The nanobody covered a mostly helical surface of a PH domain-containing protein from Mariprofundus. Its framework and CDR2 lay against a helix rich in small and nonpolar side chains, while CDR3 reached toward a neighboring, arginine-bearing stretch. The structures and all effects on binding came from a predictive model's assessment of the interface, not from experiment. Residues are numbered sequentially along each chain, without an antibody numbering scheme.

Target sequence: MPESQSTFIWYHAENLNMSEMKKWLKLVKEQTGAECRLYVRRKEGKTTFMESYADISPATTMAIEGLAAAHPLFNGISRRAESFLRIDEL

Starting nanobody: QVQLQESGGGLVQAGGSLRLSCAASGSILSKNVMGWYRQAPGKQRELVAAIDSSGDIGYANSVKGRFTISRDNAANTVYLQMNSLKPEDTAVYYCNVRNIYRSGGSYNYWGQGTQVTVSS

Predicted starting complex, target first:
């Protein structure tokens, strides 16, 4: 049973083609089942993307990053993955 | 700064087994992910399996239940046990090592590959 873990993968990248990004996210869903919400921030001349995956297992995170490591879209792009447990009650 | 040497490929009949090995040498991060990828003619390189230095494992759906990845951290060596081989498993198999905390970047090294051919 997967824990309620969310994984956030962020990276600095300029000039990523959004058509290629859509193909990437489709591949991730097809190969791992994981659905991404994609975010971007542009600040101080830097563009940062964040892939957000709710409620996925550590094995799924490993698979996503394994796909990315071989994907030419991310050549020269350093992806950071961080995972958090969701807090439902405060 | 990191060299990867694959071995164990070859020709095998469908239903057979092979065991691949990959030894990493050079400046190896203690926290890393090692993995196996494959590339068939006319296709893109795809993930087969990955294992991190803590022993967490991910498999591609197409190989689950047939392939097993393992590693020897002291030897910086990763293995792929391939059972119930099918002709569609025919490919060049590549070993990879990367940073456990960052996918991509400068610490992302590949071997030269070893051919696996599965005859029908």
């Amino acid at each position: 049973m997967p824990e309620s873990q969310s994984t956030f993968i962020w990276y600095h990248a300029e000039n990523l083609n959004m058509s290629e990004m859509k193909k990437w996210l489709k591949l991730v869903k097809e190969q791992t089942g994981a659905e991404c919400r994609l975010y971007v921030r542009r600040k101080e001349g830097k563009t940062t993307f964040m892939e957000s995956y709710a409620d996925i297992s550590p094995a799924t995170t490993m698979a996503i990053e394994g796909l990315a490591a071989a994907h030419p879209l991310f050549n020269g792009i350093s992806r950071r993955a961080e995972s958090f447990l969701r807090i439902d009650e405060l | 700064q990191v060299q990867l040497q694959e071995s164990g490929g070859g020709l095998v009949q469908a239903g057979g087994s092979l065991r691949l090995s990959c030894a990493a040498s050079g400046s190896i991060l203690s926290k890393n992910v090692m993995g196996w990828y494959r590339q068939a003619p006319g296709k893109q390189r795809e993930l087969v399996a990955a294992i991190d230095s803590s022993g967490d494992i991910g498999y591609a759906n197409s190989v689950k239940g047939r392939f097993t990845i393992s590693r020897d951290n002291a030897a910086n060596t990763v293995y792929l046990q391939m059972n119930s081989l099918k002709p569609e498993d025919t490919a060049v198999y590549y070993c990879n090592v990367r940073n456990i905390y960052r996918s991509g970047g400068s610490y992302n090294y590949w071997g030269q590959g070893t051919q696996v051919t599965v005859s029908s």

At the start, binder Val33, Ala50 and Asp52 surrounded target Met62, and binder Tyr37, Leu47 and Trp110 covered the helix from target Ala63 to Ala70. Each step introduced substitutions into the incumbent, the best design so far, and was judged against it.

## Step 1: G58F/S106A

Binder Gly58, in CDR2, grazed target Ala59 and Met62; Ser106, in CDR3, had no persistent contact. The double substitution was predicted to be strongly beneficial and became the incumbent. Phe58 rested on target Ala63, while Ala106 stayed uninvolved. Binder Arg98 gained a hydrogen bond to the target Met62 backbone, and binder Arg102 lost one to target Ser78. A ring covering exposed nonpolar surface is a plausible explanation, although neither substitution was tested alone.

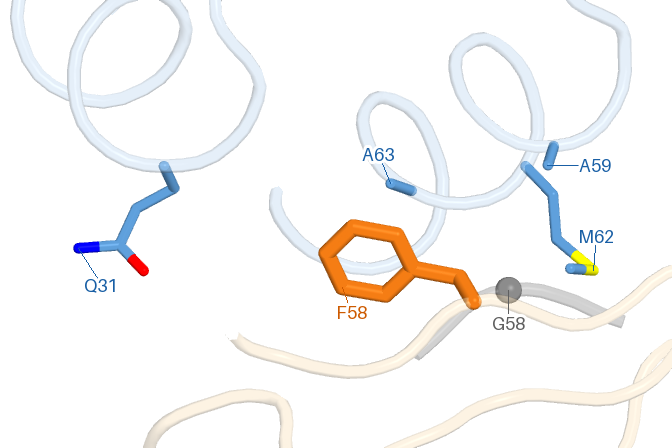
G58F near target Gln31, Ala59, Met62 and Ala63, with the old side chain gray, the new one orange and target residues blue. Here and below, any dashes link polar atoms that lie close in one sampled model; the discussion ignores those that don't recur across predictions.

## Step 2: S103N/G104W

In CDR3, Ser103 touched target Glu65 and shared a backbone hydrogen bond with target Arg79, and Gly104 brushed target Ile77 and Ser78. The variant was a poorer predicted binder. The pose shifted, both new residues made only glancing contacts, and binder Tyr101 and Asn108 lost hydrogen bonds to the target backbone. The loop may have been unable to accommodate the added bulk.

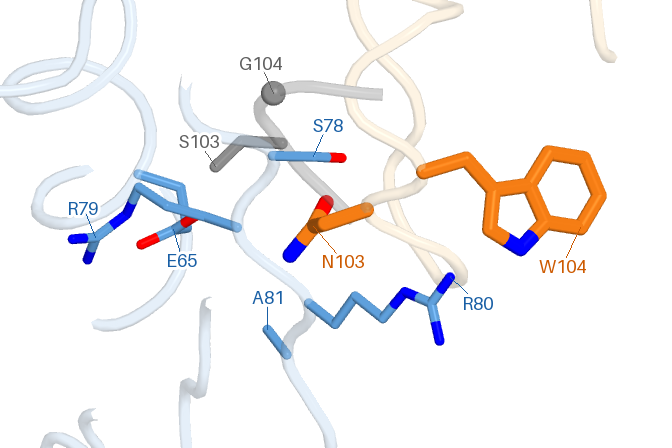
S103N/G104W near target Glu65 and Ser78 to Ala81, with the old binder superposed on the new pose.

## Step 3: R98G/R102F

Arg98, in CDR3, bonded to the target Met62 backbone and lay against target Glu65; Arg102 touched the like-charged target Arg80. Predicted binding was much weaker. In a shifted pose, Gly98 lost contact and Phe102 only skimmed target Arg80. Any relief of charge repulsion was probably outweighed by the loss of the Arg98 interactions.

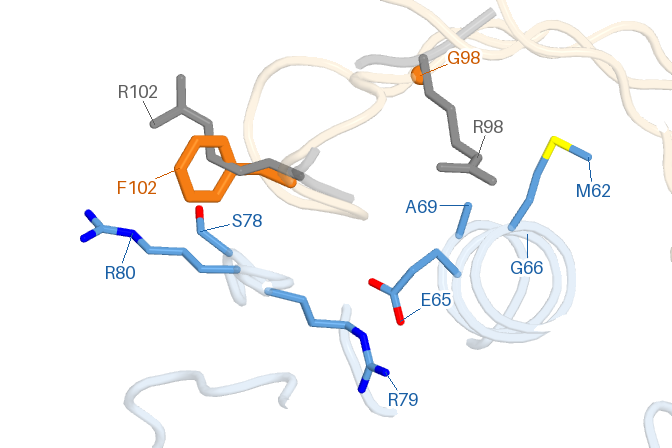
R98G/R102F with target Met62, Glu65, Gly66, Ala69 and Ser78 to Arg80.

## Step 4: R98K/G104D

Arg98, with its hold on target Met62 and Glu65, was exchanged for lysine, and Gly104, at the edge of target Ile77 and Ser78, for aspartate. The pair was predicted to destabilize the complex severely. The binder adopted a different pose, in which Lys98 touched target Met62 without the hydrogen bond and Asp104 had no lasting partner. Positive charge may be no replacement for arginine's branched hydrogen-bond donor, though G104D could also have been responsible.

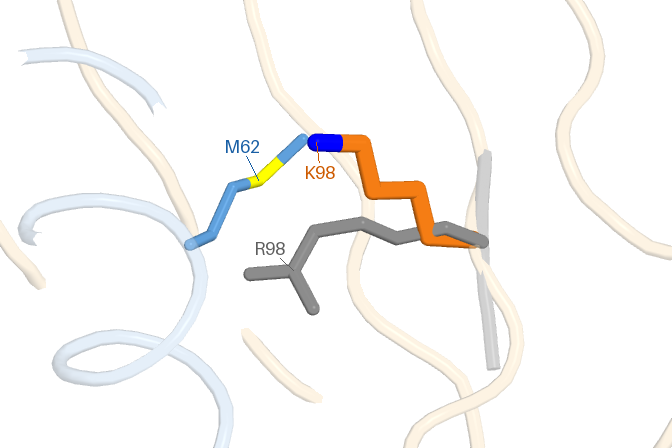
R98K near target Met62, with the old binder superposed on the new pose.

## Step 5: R98D/Y101R

This step reversed the charge of Arg98, beside target Glu65, and replaced Tyr101, whose backbone bonded to that of target Ala81. It was expected to hurt greatly. Neither new residue held a contact, the pose moved, and binder Ser103 lost its hold on target Glu65 and its backbone bond to target Arg79. Aspartate was probably too short to reach the helix and unwelcome near a glutamate.

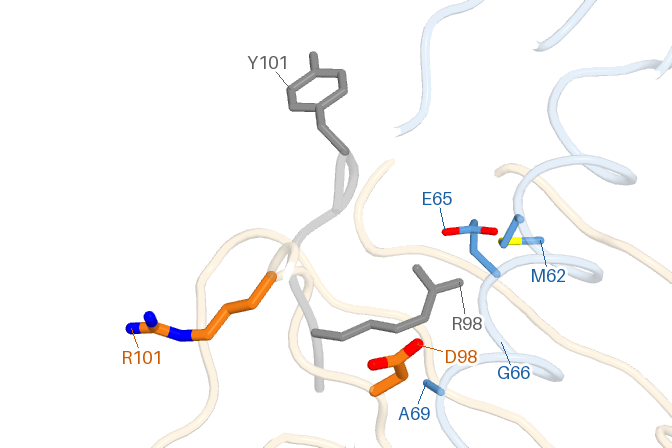
R98D/Y101R with target Met62, Glu65, Gly66 and Ala69.

## Step 6: I57V

Ile57, in CDR2, made only marginal contact with target Ala59 and Met62. Shortening it was predicted to be neutral, and the incumbent stayed. Val57 was equally peripheral, suggesting that the missing methyl group had contributed little. Binder Leu47 lost contact with target Ala63 at no evident cost.

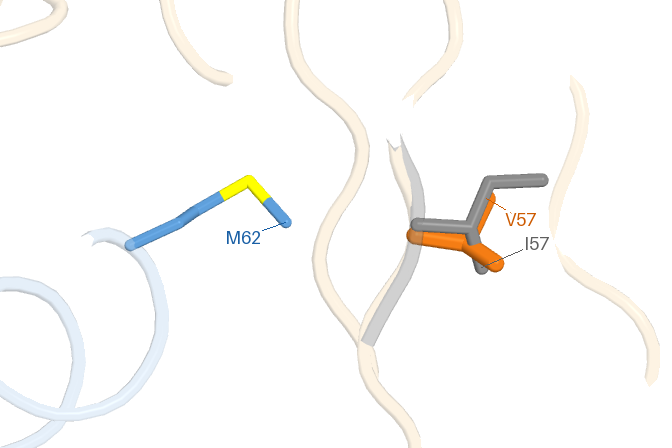
I57V near target Met62.

## Step 7: S103K

Ser103, which touched target Glu65 and paired with the target Arg79 backbone, became lysine. Predicted binding was essentially unchanged, and the substitution was not kept. Lys103 formed no steady contact, not even a salt bridge to target Glu65. The serine's interactions therefore appeared dispensable.

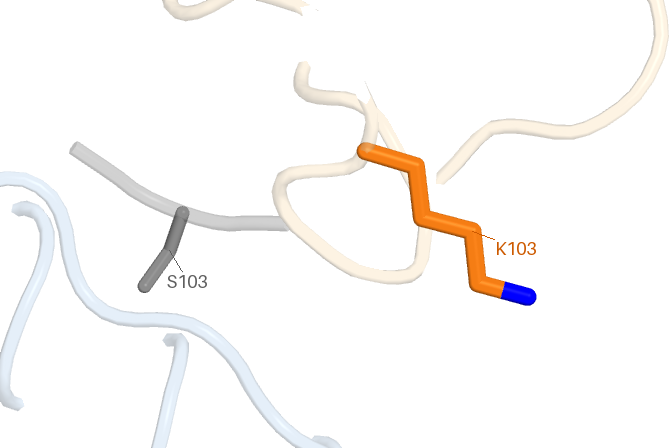
S103K, with the old binder superposed on the new pose and no target residue close enough to be drawn.

## Step 8: F58N/G104F

Phe58 covered target Ala63, and Gly104 lay loosely beside target Ile77 and Ser78. The substitutions were predicted to be highly deleterious. The binder could not be placed reliably, so no new contacts could be assigned. Loss of the nonpolar ring, added bulk in CDR3, or both may have been the cause.

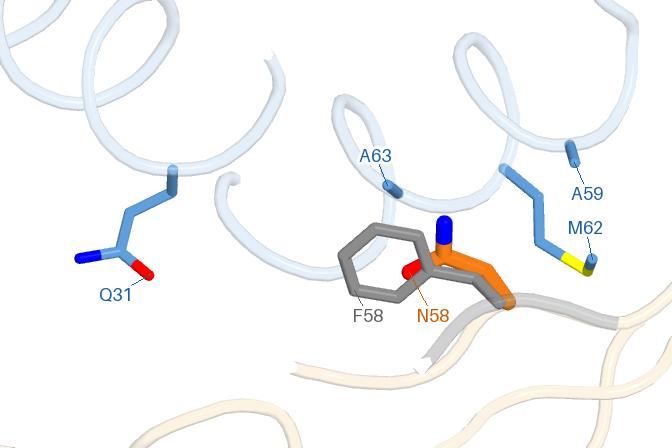
F58N with target Gln31, Ala59, Met62 and Ala63.

## Step 9: A50W/S103W

Tryptophan replaced both Ala50, a CDR2 residue against target Met62, and Ser103, beside target Glu65 and Arg79. The result was a far poorer predicted binder. No trustworthy binding arrangement emerged. Since position 103 had tolerated lysine, crowding of target Met62 by Trp50 was a reasonable suspect, but Trp103 could not be excluded.

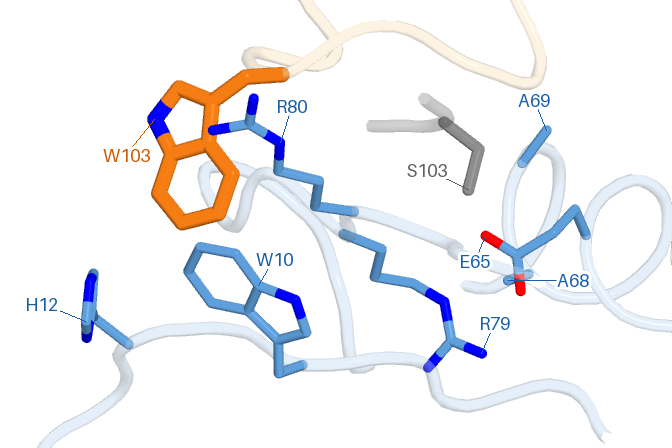
S103W near target Trp10, His12, Glu65, Ala68, Ala69, Arg79 and Arg80, with the variant superposed on the earlier design's pose.

## Step 10: R98T/Y101L

Arg98 engaged target Met62 and Glu65, and Tyr101 paired with the target Ala81 backbone. With both replaced, predicted binding was far weaker. Thr98 merely brushed target Ala69, and Leu101 disengaged. Binder Leu47 and Arg102 also lost contact with target Gly66 and Arg80, respectively. Every replacement of Arg98 had now lost the same backbone hydrogen bond, pointing to an anchoring role, although each came with a second substitution.

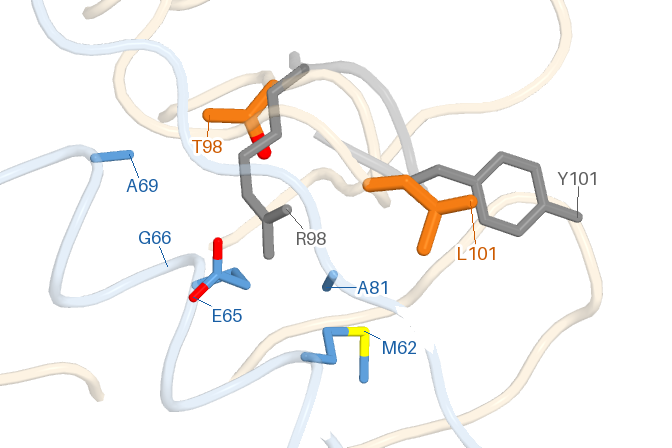
R98T/Y101L with target Met62, Glu65, Gly66, Ala69 and Ala81.

## Step 11: D52N

Asp52, in CDR2, lay against target Met62. Its conversion to the amide was predicted to stabilize the complex, and the variant became the incumbent. Asn52 kept that contact, and binder Asp56 now reached target Ala59. A neutral side chain may have been easier to bury beside methionine in this background, where another aspartate lay nearby.

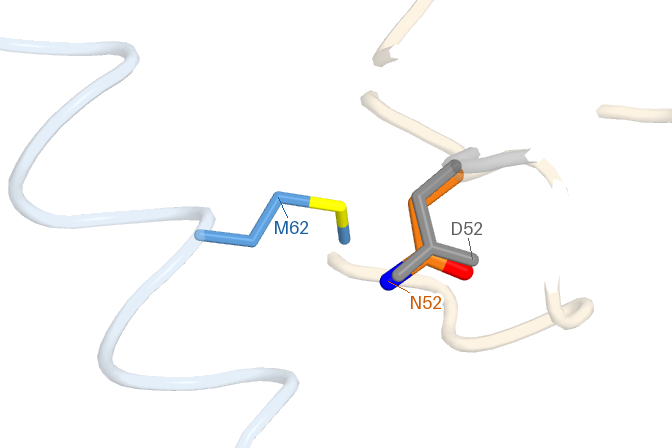
D52N near target Met62.

## Step 12: D56F/S103G

Asp56, in CDR2, touched target Ala59. Ser103 contacted target Glu65 and Arg79, now with hydrogen bonds to both. The combination was expected to hurt substantially. Phe56 lay on target Pro2 and Pro58 instead, while the Gly103 backbone bonded to target Glu65 and the target Ala69 backbone. These contacts did not explain the size of the loss, though a misplaced ring or a more flexible loop could have contributed.

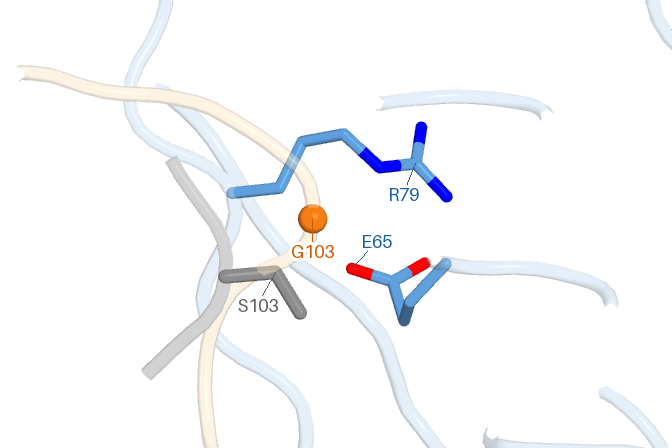
S103G near target Glu65 and Arg79.

## Step 13: D56N/N99E

Asp56 rested on target Ala59, whereas Asn99, in CDR3, had no regular partner. Predicted binding was stronger, and both substitutions were carried forward. Asn56 kept the Ala59 contact and Glu99 made none. Within CDR3, Gly104 gained a backbone hydrogen bond with target Ala81, Arg102 no longer sat near the like charge of target Arg80, and Ser103 lost its bonds to target Glu65 and Arg79. The gain could have reflected either the neutralized CDR2 or the rearranged CDR3.

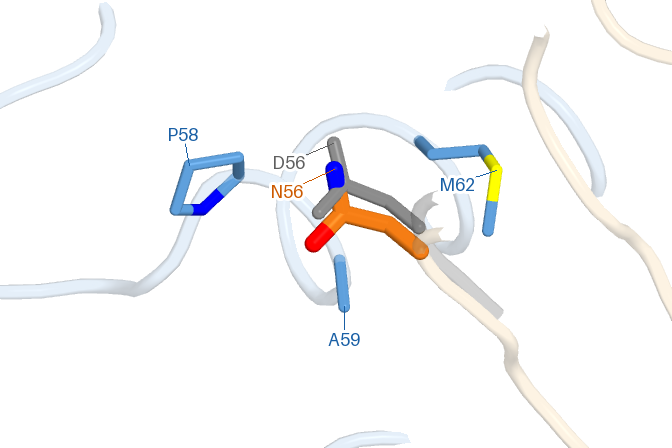
D56N near target Pro58, Ala59 and Met62.

## Step 14: F58Y/G105H

Phe58 by now spanned target Gln31 and Ala63, while Gly105, in CDR3, skirted target Arg79 and Arg80. The pair was predicted to be neutral and was not retained. Tyr58 kept only the Ala63 contact, and His105 touched and hydrogen-bonded to target Ser78. Either ring seemed acceptable at position 58, unless opposing effects canceled.

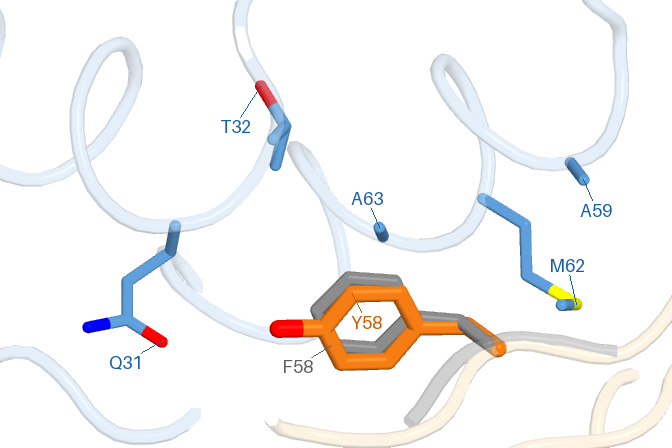
F58Y with target Gln31, Thr32, Ala59, Met62 and Ala63.

## Step 15: N52G/N56R

Asn52 and Asn56 contacted target Met62 and Ala59, respectively. Replacing them was predicted to be deleterious. Arg56 stretched across target Pro58, Ala59 and Met62, and binder Asn61 bonded to the target Gln31 backbone. However, Gly52 scarcely reached target Met62, and binder Ala50 lost contact with it. A looser enclosure of the methionine may have outweighed the additions.

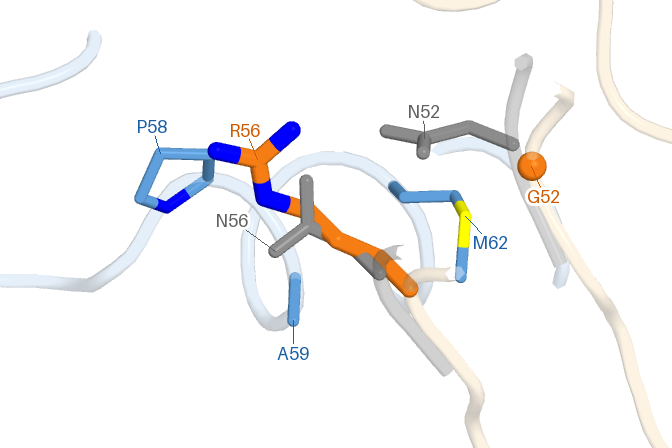
N52G/N56R near target Pro58, Ala59 and Met62.

## Step 16: N52D

Asn52, against target Met62, was reverted to aspartate. Predicted binding stayed about level, so the incumbent kept asparagine. Asp52 made the same contact. The advantage seen in step 11 thus seemed to depend on context, perhaps fading once binder position 56 was uncharged.

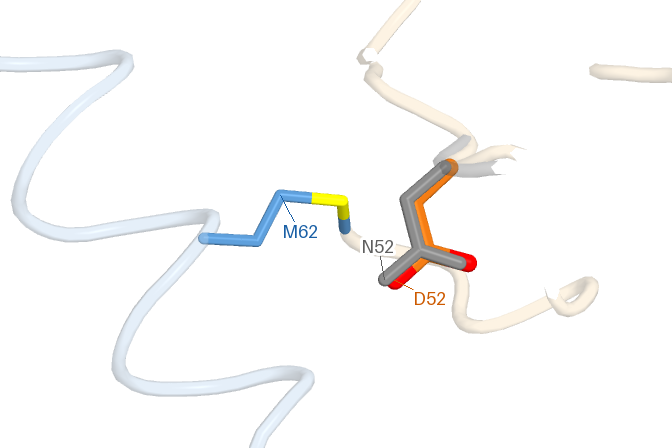
N52D near target Met62.

## Step 17: I57V

Ile57, still on the fringe of target Ala59 and Met62, was shortened in the newer background. This was expected neither to help nor to hurt, and was not adopted. Val57 remained marginal, consistent with a minor role at the interface. A new hydrogen bond from binder Asn61 to the target Gln31 backbone brought no clear benefit.

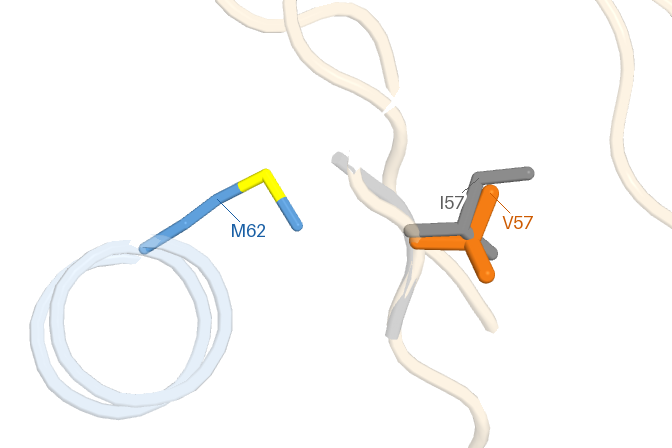
I57V beside target Met62.

## Step 18: F58V/N108Y

Phe58 touched target Gln31 and Ala63; Asn108, in CDR3, only grazed target Ala69. The variant was a poorer predicted binder. Val58 contacted target Ala59, Met62 and Ala63 but not Gln31. Tyr108 settled on target Ala69, and binder Ser103 bonded to target Arg80. The new contacts may not have compensated for the broad aromatic face lost at position 58, or Tyr108 may have carried its own cost.

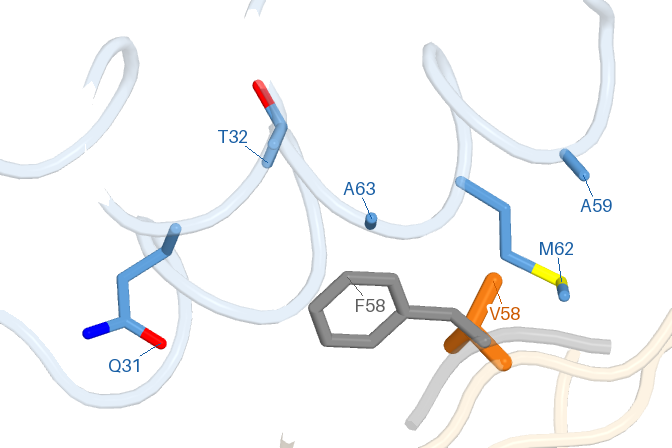
F58V with target Gln31, Thr32, Ala59, Met62 and Ala63.

## Step 19: I57N/G104F

Ile57 lay lightly against target Ala59 and Met62, and Gly104 shared a backbone hydrogen bond with target Ala81. The substitutions were predicted to destabilize the complex. Asn57 stayed peripheral, while Phe104 lay on target Arg80 without the backbone bond. Binder Arg45 lost contact with target Ala70, and binder Asn61 bonded to the target Gln31 backbone. The loop may have depended on glycine's conformational freedom, though I57N could have contributed.

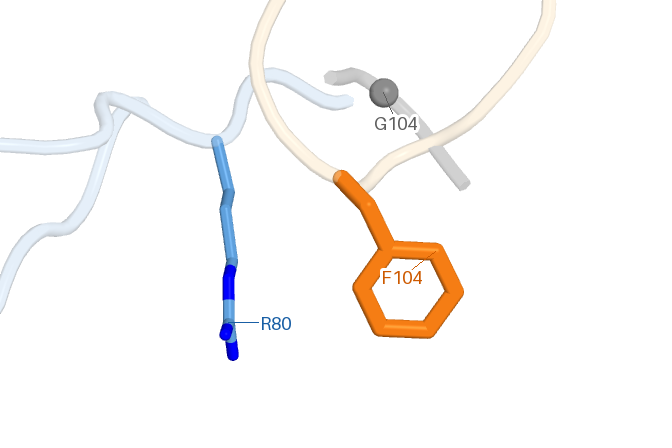
G104F near target Arg80, with the old binder superposed on the new pose.

## The final design

The best design was the incumbent from step 13, carrying D52N/D56N/G58F/N99E/S106A. It was a far better predicted binder than the starting nanobody, and its interface was modeled with confidence.

Final sequence: QVQLQESGGGLVQAGGSLRLSCAASGSILSKNVMGWYRQAPGKQRELVAAINSSGNIFYANSVKGRFTISRDNAANTVYLQMNSLKPEDTAVYYCNVREIYRSGGAYNYWGQGTQVTVSS

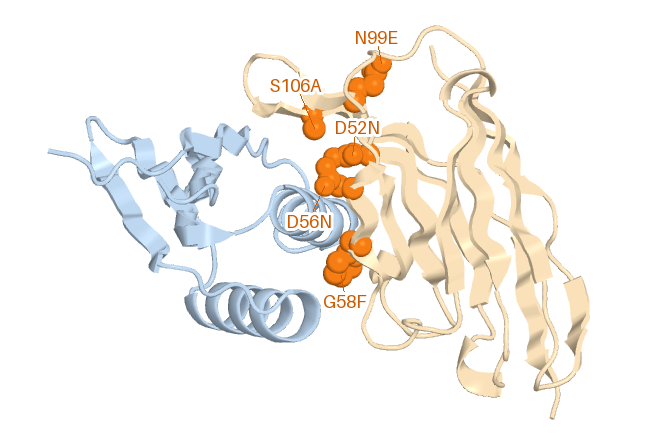
The final complex, with the target pale blue, the binder pale orange and side chains that differ from the start as orange spheres.

The predictions favored close coverage of the target helix from Ala59 to Ala70. Target Met62 was enclosed by compact binder residues: Val33, Ala50 and Asn52, with aspartate also acceptable at 52 in the final background. Binder Asn56 covered target Ala59, and an aromatic ring at binder position 58 covered target Ala63. In the framework, Tyr37, Arg45 and Leu47 lay over target Gly66, Leu67 and Ala70, with Gln44 against target Pro72 and Asn61 bonded to the target Glu30 backbone; these positions were not varied.

In CDR3, the predictions favored Arg98, which reached the target Met62 backbone while lying against target Glu65, and Gly104, whose backbone paired with target Ala81. Valine at binder position 57 and lysine at 103 were tolerated. They disfavored designs that replaced Arg98 or Gly104, removed the ring at 58, put tryptophan at 50 or glycine at 52, or placed large side chains at 56. Each of these cautions rested on paired substitutions, so the individual contributions remained inferences.